Designing a minibinder against a histidine phosphatase family protein

The surface this binder covers is a pair of helices, with neighbouring loops and strands, on a histidine phosphatase family protein from Candidatus Uhrbacteria. It mixes hydrophobic side chains with charged ones and exposed backbone. The binder has 64 residues, forming three helices after an opening loop.

Target sequence: MNYNFTDSVLLVIRHGEFDKFGRMTEDSFKQALSFGQTHLSNITLAGVVISEKIRTLITAATICRGGGAQTDSGFCSLHDSGSDDIAQIKTELIKICLQIIDKNKKGVGGNLLMVTHLPILIAINKEAGGNSALVFPPLSGLMINLDPLSGKFTIIERMC

Starting binder: MSKIDRSEEGIRKLLKKLDKIFKKIEEADNPEERLKLIIKALKVLGFSKSTIKQVEEAWRKLSQ

Here is the predicted structure of the unmutated complex.
């Protein structure tokens, strides 16, 4: 395992299911709370990454509520839910990770929750060398190690 | 951030509050009205004032 102090851990998850009236379904609400409790209750988030779509914001908020997680950096945005340009996505994530290192007096990376869309999650999986046959239902995703100095994504585990 | 009642009744009670707000968000035409409603939803979810302020700032940038 080649993890450095400056590496950040990204919990990258597909947003929950919303109905045609823009309401989060009860099943997705329960799943988001459970995800937070399972994955966030023992960690501190350095930040939260979302898109411009409200469904990513509400999903992220519900996950954080479920875990009781607090964030040092607050909410960060990744713009453009319609873009799966992996080079641009990596550039933005690296900038965020470098800001975390710079803000942290020990120079240590942090934990990020990223709530995103299926095409973006597929692009991240491919960039990290993940199995192209994987499917990502709502509120599933990947735990990723990002080395901001090399730009290398490494899959730690799949999150259901 | 406060703990939530994870019982079936607690979850339904919280969803009932949020459903009314989400419906109003879908109907809103004004960006400032939408943001006000989003903030209300975050308060119902139990977020602190400082966290809500950070979300408000990020969301204003996205809405521009």
């Amino acid at each position: 395992m080649n993890y450095n102090f400056t590496d950040s851990v990204l919990l990258v998850i597909r947003h929950g299911e919303f109905d045609k009236f823009g309401r989060m379904t009860e099943d997705s609400f329960k799943q988001a709370l459970s995800f937070g409790q399972t994955h966030l209750s023992n960690i501190t988030l350095a930040g939260v990454v979302i898109s411009e779509k409200i469904r990513t914001l509400i999903t992220a908020a519900t996950i954080c509520r479920g875990g009781g997680a607090q964030t040092d950096s607050g909410f960060c945005s990744l713009h453009d839910s319609g873009s799966d340009d992996i080079a641009q996505i990596k550039t933005e994530l690296i900038k965020i990770c470098l800001q975390i290192i710079d803000k942290n007096k020990k120079g240590v990376g942090g934990n990020l929750l990223m709530v995103t869309h299926l095409p973006i999650l597929i692009a991240i999986n491919k960039e990290a060398g993940g199995n192209s046959a994987l499917v990502f239902p709502p509120l599933s995703g990947l735990m990723i190690n990002l080395d901001p100095l090399s730009g290398k994504f490494t899959i730690i585990e799949r999150m259901c | 951030m406060s703990k939530i009642d994870r019982s079936e009744e607690g979850i339904r009670k919280l969803l009932k509050k949020l459903d009314k707000i989400f419906k109003k968000i879908e109907e809103a035409d004004n960006p400032e009205e939408r943001l006000k409603l989003i903030i209300k939803a975050l308060k119902v979810l139990g977020f602190s004032k400082s966290t809500i302020k950070q979300v408000e700032e990020a969301w204003r940038k996205l809405s521009q």

All structures and binding outcomes here are a prediction model's estimates, and none has been measured. Each candidate makes substitutions in the current lead, the best binder so far, beginning with the sequence above.

1. Will the target be bound less tightly after R6L, L18V and E26M? Yes, less tightly, the prediction says. In the binder's opening loop, R6 hydrogen-bonds to target Q37 and the G66 backbone, whereas leucine only rests against target L33 and Q37. In the first helix, the shorter V18 no longer reaches target F29, and M26 merely grazes target F21. Any of these could contribute to the loss.

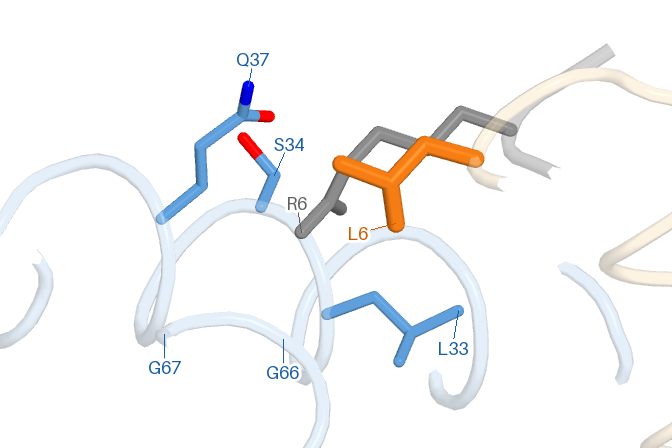
R6L near target L33, Q37 and G66, with the old side chain in gray, the new one in orange and target residues in blue. Throughout, dashed lines are the polar contacts of just the one model drawn; a bond that most other predictions lack is treated as absent in the text.

2. Are S2P, K23D and F47M an upgrade? Yes, a large predicted upgrade. Position 23 in the first helix had no steady contact, and aspartate now forms a salt bridge with target R23. M47, in the loop after the second helix, keeps phenylalanine's packing on target A61 and C64, while P2 gives up serine's hydrogen bonds to target R65. Matching the arginine's charge plausibly helps, though its share is not isolated. This candidate becomes the current lead.

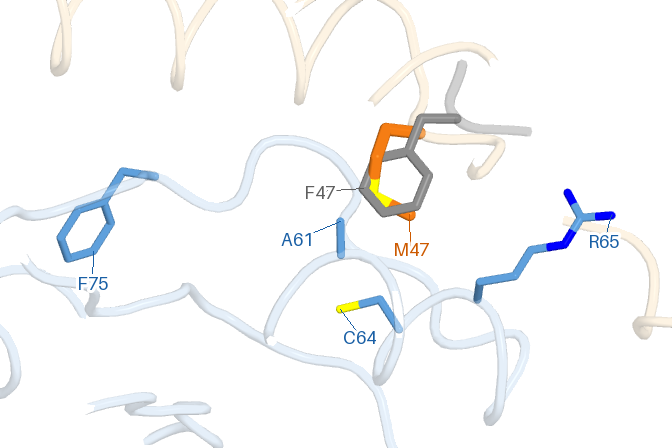
F47M beside target A61, C64 and R65.

3. How would you characterise the effect of I25V, L45Q and A58V? Very unfavourable: predicted binding suffers badly. Binder V25 loses a faint contact with target I54, and V58 only brushes target F75. Q45, in the second helix, still meets target A61 and adds a hydrogen bond to T62, but a polar amide may be a poor replacement for leucine against this largely nonpolar patch.

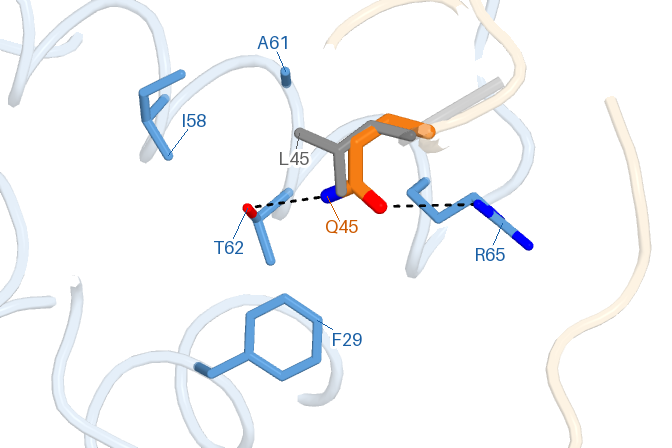
L45Q among target F29, A61, T62 and R65.

4. What's the verdict on D19R and D23K? Unfavourable, with weaker binding expected. Binder R19 gains a salt bridge to target D19 but sits close to target R23, and binder K23 forfeits the salt bridge with that arginine. Placing two positive side chains near a third probably costs more than the new pairing returns.

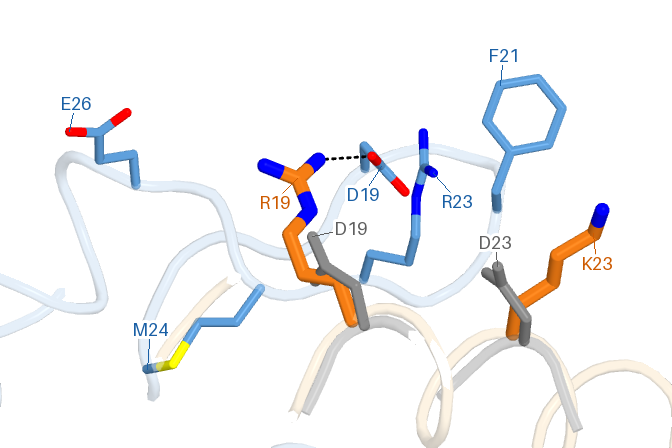
D19R and D23K near target D19 and R23.

5. Will D23N, E26F and M47W loosen the binder's hold? No, it is modelled as about equally tight. Binder N23 trades the salt bridge to target R23 for a hydrogen bond, F26 stays against target F21, and the larger W47 adds target L57 to its contacts with A61 and C64. Either the salt bridge is dispensable or the extra packing offsets its loss. The current lead stays.

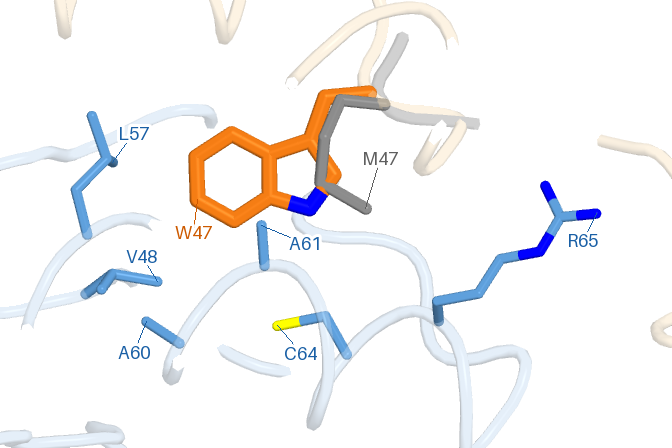
M47W with target L57, A61 and C64.

6. Are D19N and F22L an upgrade? Yes, an upgrade in predicted binding. Binder N19 remains against target R23 and adds a hydrogen bond to the target's M24 backbone, something an amide can donate and a charged aspartate cannot. L22 keeps target I58 and exchanges R23 for F18, a more hydrophobic partner. Binder L18 now reaches target I58 too. The first helix seems better seated, and both substitutions enter the current lead.

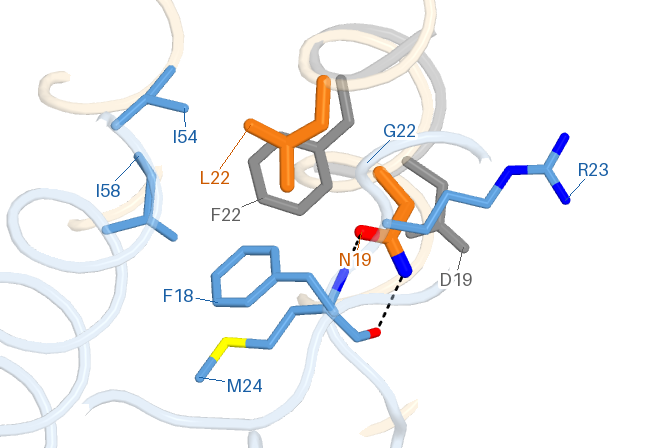
F22L and D19N near target F18, R23, M24 and I58.

7. How would you characterise R12Q, L22A and L45F? Strongly unfavourable: computed binding falls sharply. Binder Q12 reduces a salt bridge with target E26 to a hydrogen bond. A22 touches target R23 but no longer F18 or I58, and binder N19 loses its backbone partner. F45 spreads across target A61, T62 and R65 but drops leucine's backbone hydrogen bond to R65. Lost packing at 22 and excess bulk at 45 are both plausible causes.

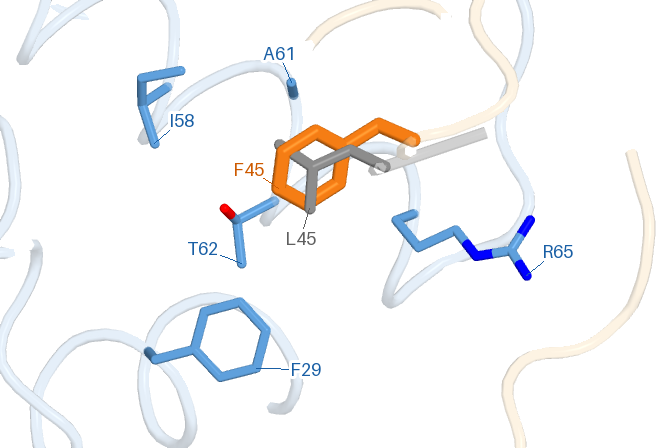
L45F beside target A61, T62 and R65.

8. What's the verdict on N19Y, A58F and L62N? Neutral, with predicted binding much the same. Binder Y19 preserves the contact with target R23 and the hydrogen bond to the M24 backbone. In the third helix, F58 swaps target L78 for I50, F75, C76 and S77, while N62 leaves target E52 and L78 for S77. Packing is redistributed with no net gain.

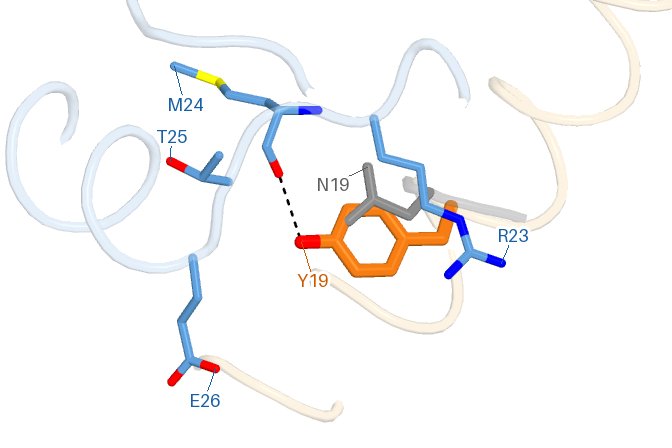
N19Y alongside target R23 and M24.

9. Will the target be held less tightly after E8W, D23F and Q54N? No, about as tightly, in the model. Binder W8 and F23 replace salt bridges to target K30 and R23 with packing on those residues, whose long stems suit aromatic rings. The shorter N54 touches target G74 and F75 but loses glutamine's hydrogen bonds to the backbone there. The new packing may compensate for the missing polar contacts.

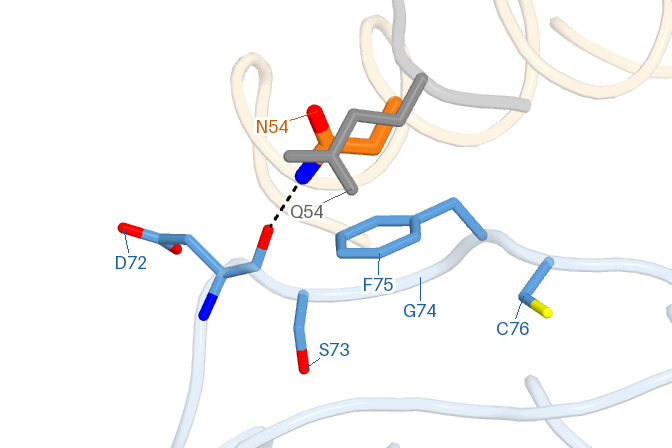
Q54N beside target G74, F75 and C76.

10. Are M1A, E8D and S50E an upgrade? No, more of a sidegrade in predicted binding. Binder A1 sheds most of methionine's contact with target R65 and G68. D8 keeps the salt bridge to target K30 while drawing its charge away from target E26, and E50 finds no steady partner. These peripheral positions appear tolerant.

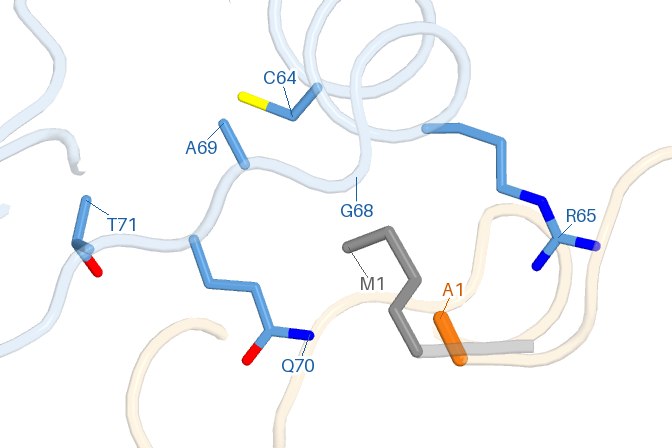
M1A near target R65 and G68.

11. How would you characterise I4A, R6A and L15R? Neutral: modelled binding is essentially unaltered. The binder's alanines abandon target L33, Q37 and G66. R15 still lies along target E26 and F29 and hydrogen-bonds to the M24 backbone, while binder D5 picks up a salt bridge to target R65. R6 evidently can be spared in this setting, which shifts suspicion in candidate 1 towards L18V or E26M.

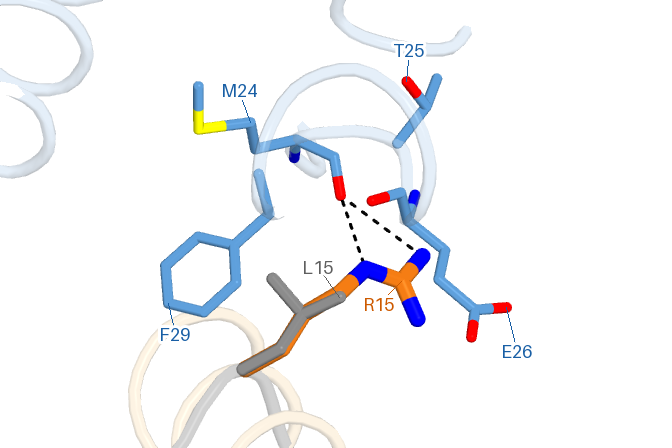
L15R with target M24, T25, E26 and F29.

12. What's the verdict on I11W, L22R and L45F? Unfavourable, with far weaker binding predicted. Binder W11 loses isoleucine's hold on target F29 and K30. R22 keeps target I58 and hydrogen-bonds to the G22 backbone, but brings positive charge near target R23. F45 retains only target A61, and the opening loop loses hydrogen bonds as well. L45F has again accompanied a large drop, although never on its own.

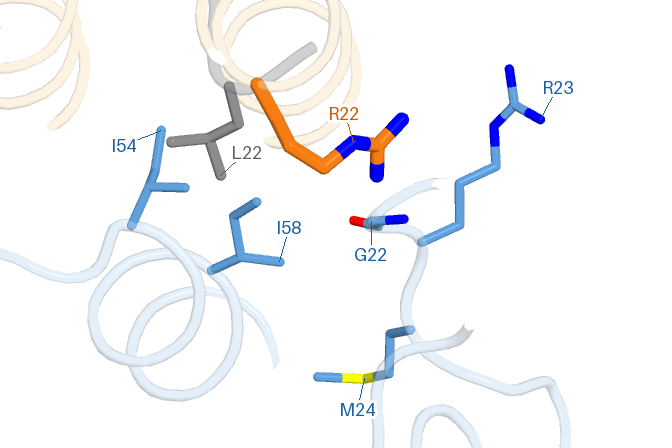
L22R near target G22, R23 and I58, with the old binder laid onto the new pose.

13. Will I4L, T51Y and W59F leave the target less tightly bound? No, it is expected to be bound more tightly. Binder L4 adds target R65 to its contact with L33. In the third helix, Y51 exchanges a hydrogen bond to the target's T71 backbone for packing on V48 and G74. F59 keeps target E52, L57 and L78 but releases I50 and I54, and binder R34 now meets I54. A smaller ring at 59 and a new one at 51 may fit better together. All three join the current lead.

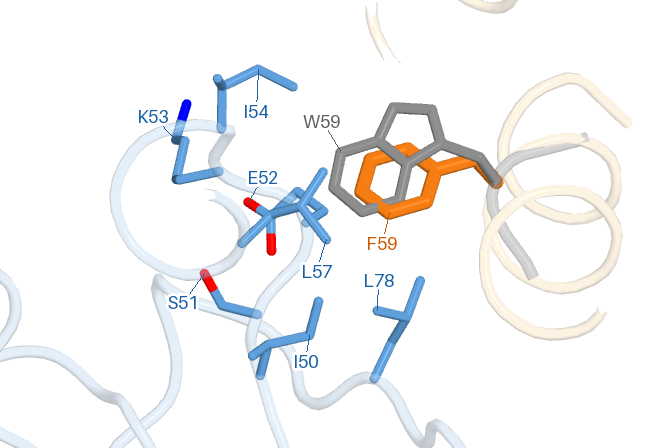
W59F among target E52, I54, L57 and L78.

14. Are I11Q, S50N and L62R an upgrade? No, the prediction is a sidegrade. Binder Q11 keeps target L33 but loses F29 and K30, and N50 hydrogen-bonds to the target's D72 backbone. R62 gives up target L78 while forming a salt bridge with E52. The polar gains may roughly balance the lost packing.

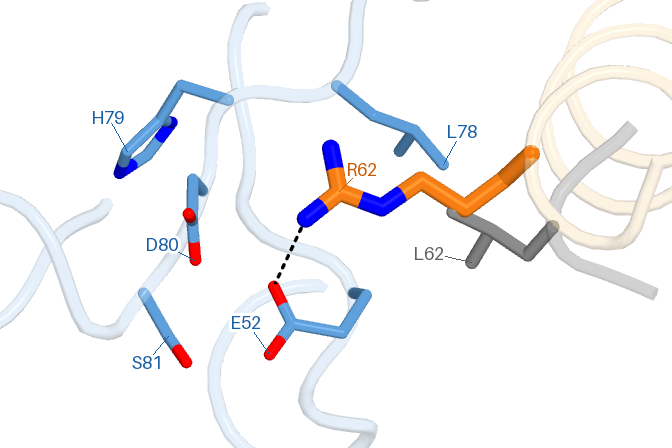
L62R near target E52 and L78.

15. How would you characterise E8Y, L22S and I38W? Highly unfavourable: predicted binding suffers greatly. Binder Y8 trades its salt bridge to target K30 for contacts with E26, F29 and L33. S22 hydrogen-bonds to the target's G22 backbone but leaves F18 and I58. In the second helix, W38 extends beyond target I54 to I50, E52, K53 and L57. The whole binder shifts, and its first residues lose their grip on target R65. Tryptophan may be forcing it out of place, and serine, like alanine, is probably too short at 22.

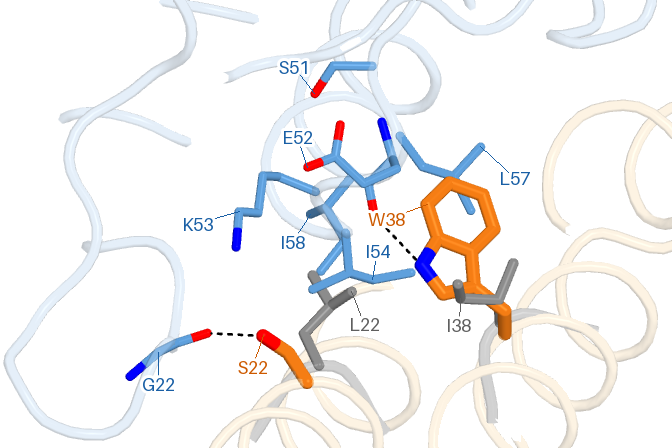
I38W and L22S near target G22, E52, I54 and I58, with the old binder laid onto the new pose.

16. What's the verdict on P2A, L14E and M47Q? Neutral, with little change in computed binding. Binder A2 keeps the backbone hydrogen bond to target R65, and E14 adds a salt bridge to that arginine while still touching target F29. Q47 loses target C64 but hydrogen-bonds to the A61 backbone. Polar residues seem acceptable here when they find partners.

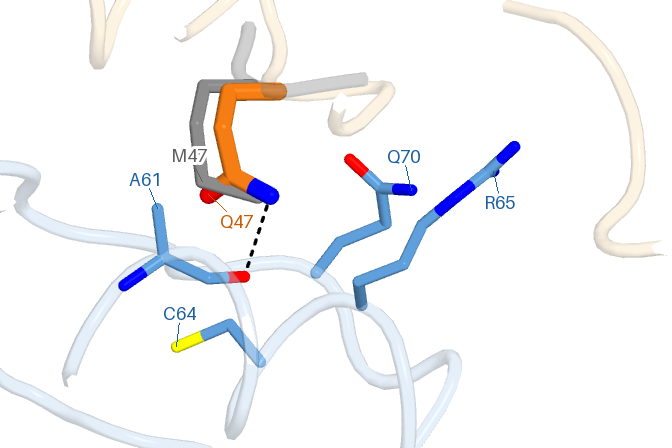
M47Q beside target A61 and C64.

17. Will L15F, F59Y and L62F weaken the hold on the target? No, it should be about equally tight, by prediction. Binder F15 remains on target E26 and F29, Y59 repeats phenylalanine's contacts with target E52, L57 and L78, and F62 additionally reaches target D80. The larger side chains mostly cover the same ground.

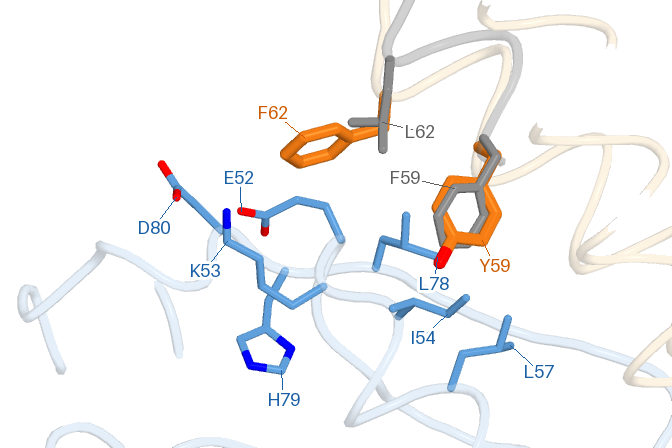
F59Y and L62F with target E52, L57, L78 and D80.

18. Are E8Q, L22R and G46A an upgrade? No, another predicted sidegrade. Binder Q8 replaces its salt bridge with hydrogen bonds to target E26 and K30, and A46 gains contact with target R65. R22 leaves target F18 but lies against I54 and I58 and hydrogen-bonds to the G22 backbone. Arginine's long stem can apparently stand in for leucine, suggesting that I11W or L45F mattered more in candidate 12.

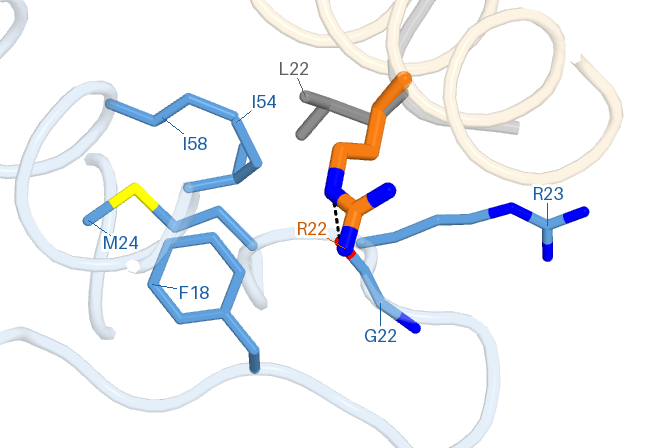
L22R with target F18, G22, I54 and I58.

The best design overall is candidate 13, predicted to bind far better than the start. It carries S2P, I4L, D19N, F22L, K23D, F47M, T51Y and W59F.

Final binder: MPKLDRSEEGIRKLLKKLNKILDKIEEADNPEERLKLIIKALKVLGMSKSYIKQVEEAFRKLSQ

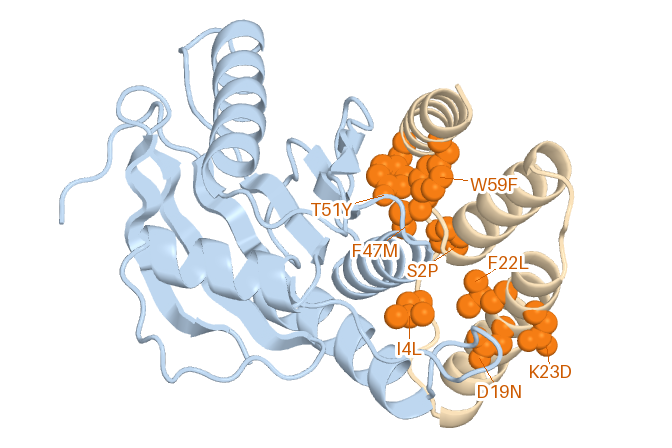
The final complex, with the target in pale blue, the binder in pale orange and side chains that differ from the start as orange spheres.

For this target, the predictions favour a hydrophobic centre of moderately sized side chains, though no position was tested alone. Binder I11, L14, L15 and L18 gather around target F29. Position 22 appears to need enough length to reach target I58, with leucine preferred and arginine tolerated. Binder I38 covers target I54, and L45 covers F29 and A61. Methionine at 47 against target A61 and C64, tyrosine at 51 against V48, and phenylalanine at 59 against L57 and L78 each belong to an improved design.

Around that centre, the predictions favour a hydrogen-bond donor at binder 19 for the target's M24 backbone, and an acidic or neutral residue at binder 23 facing target R23. Binder positions 8, 50 and 62 accept varied chemistry, and extra contacts there bring no evident gain. They argue against positive charges at both 19 and 23, short side chains at 22, and glutamine or phenylalanine at 45, and more tentatively against valine at 18 and tryptophan at 11 or 38.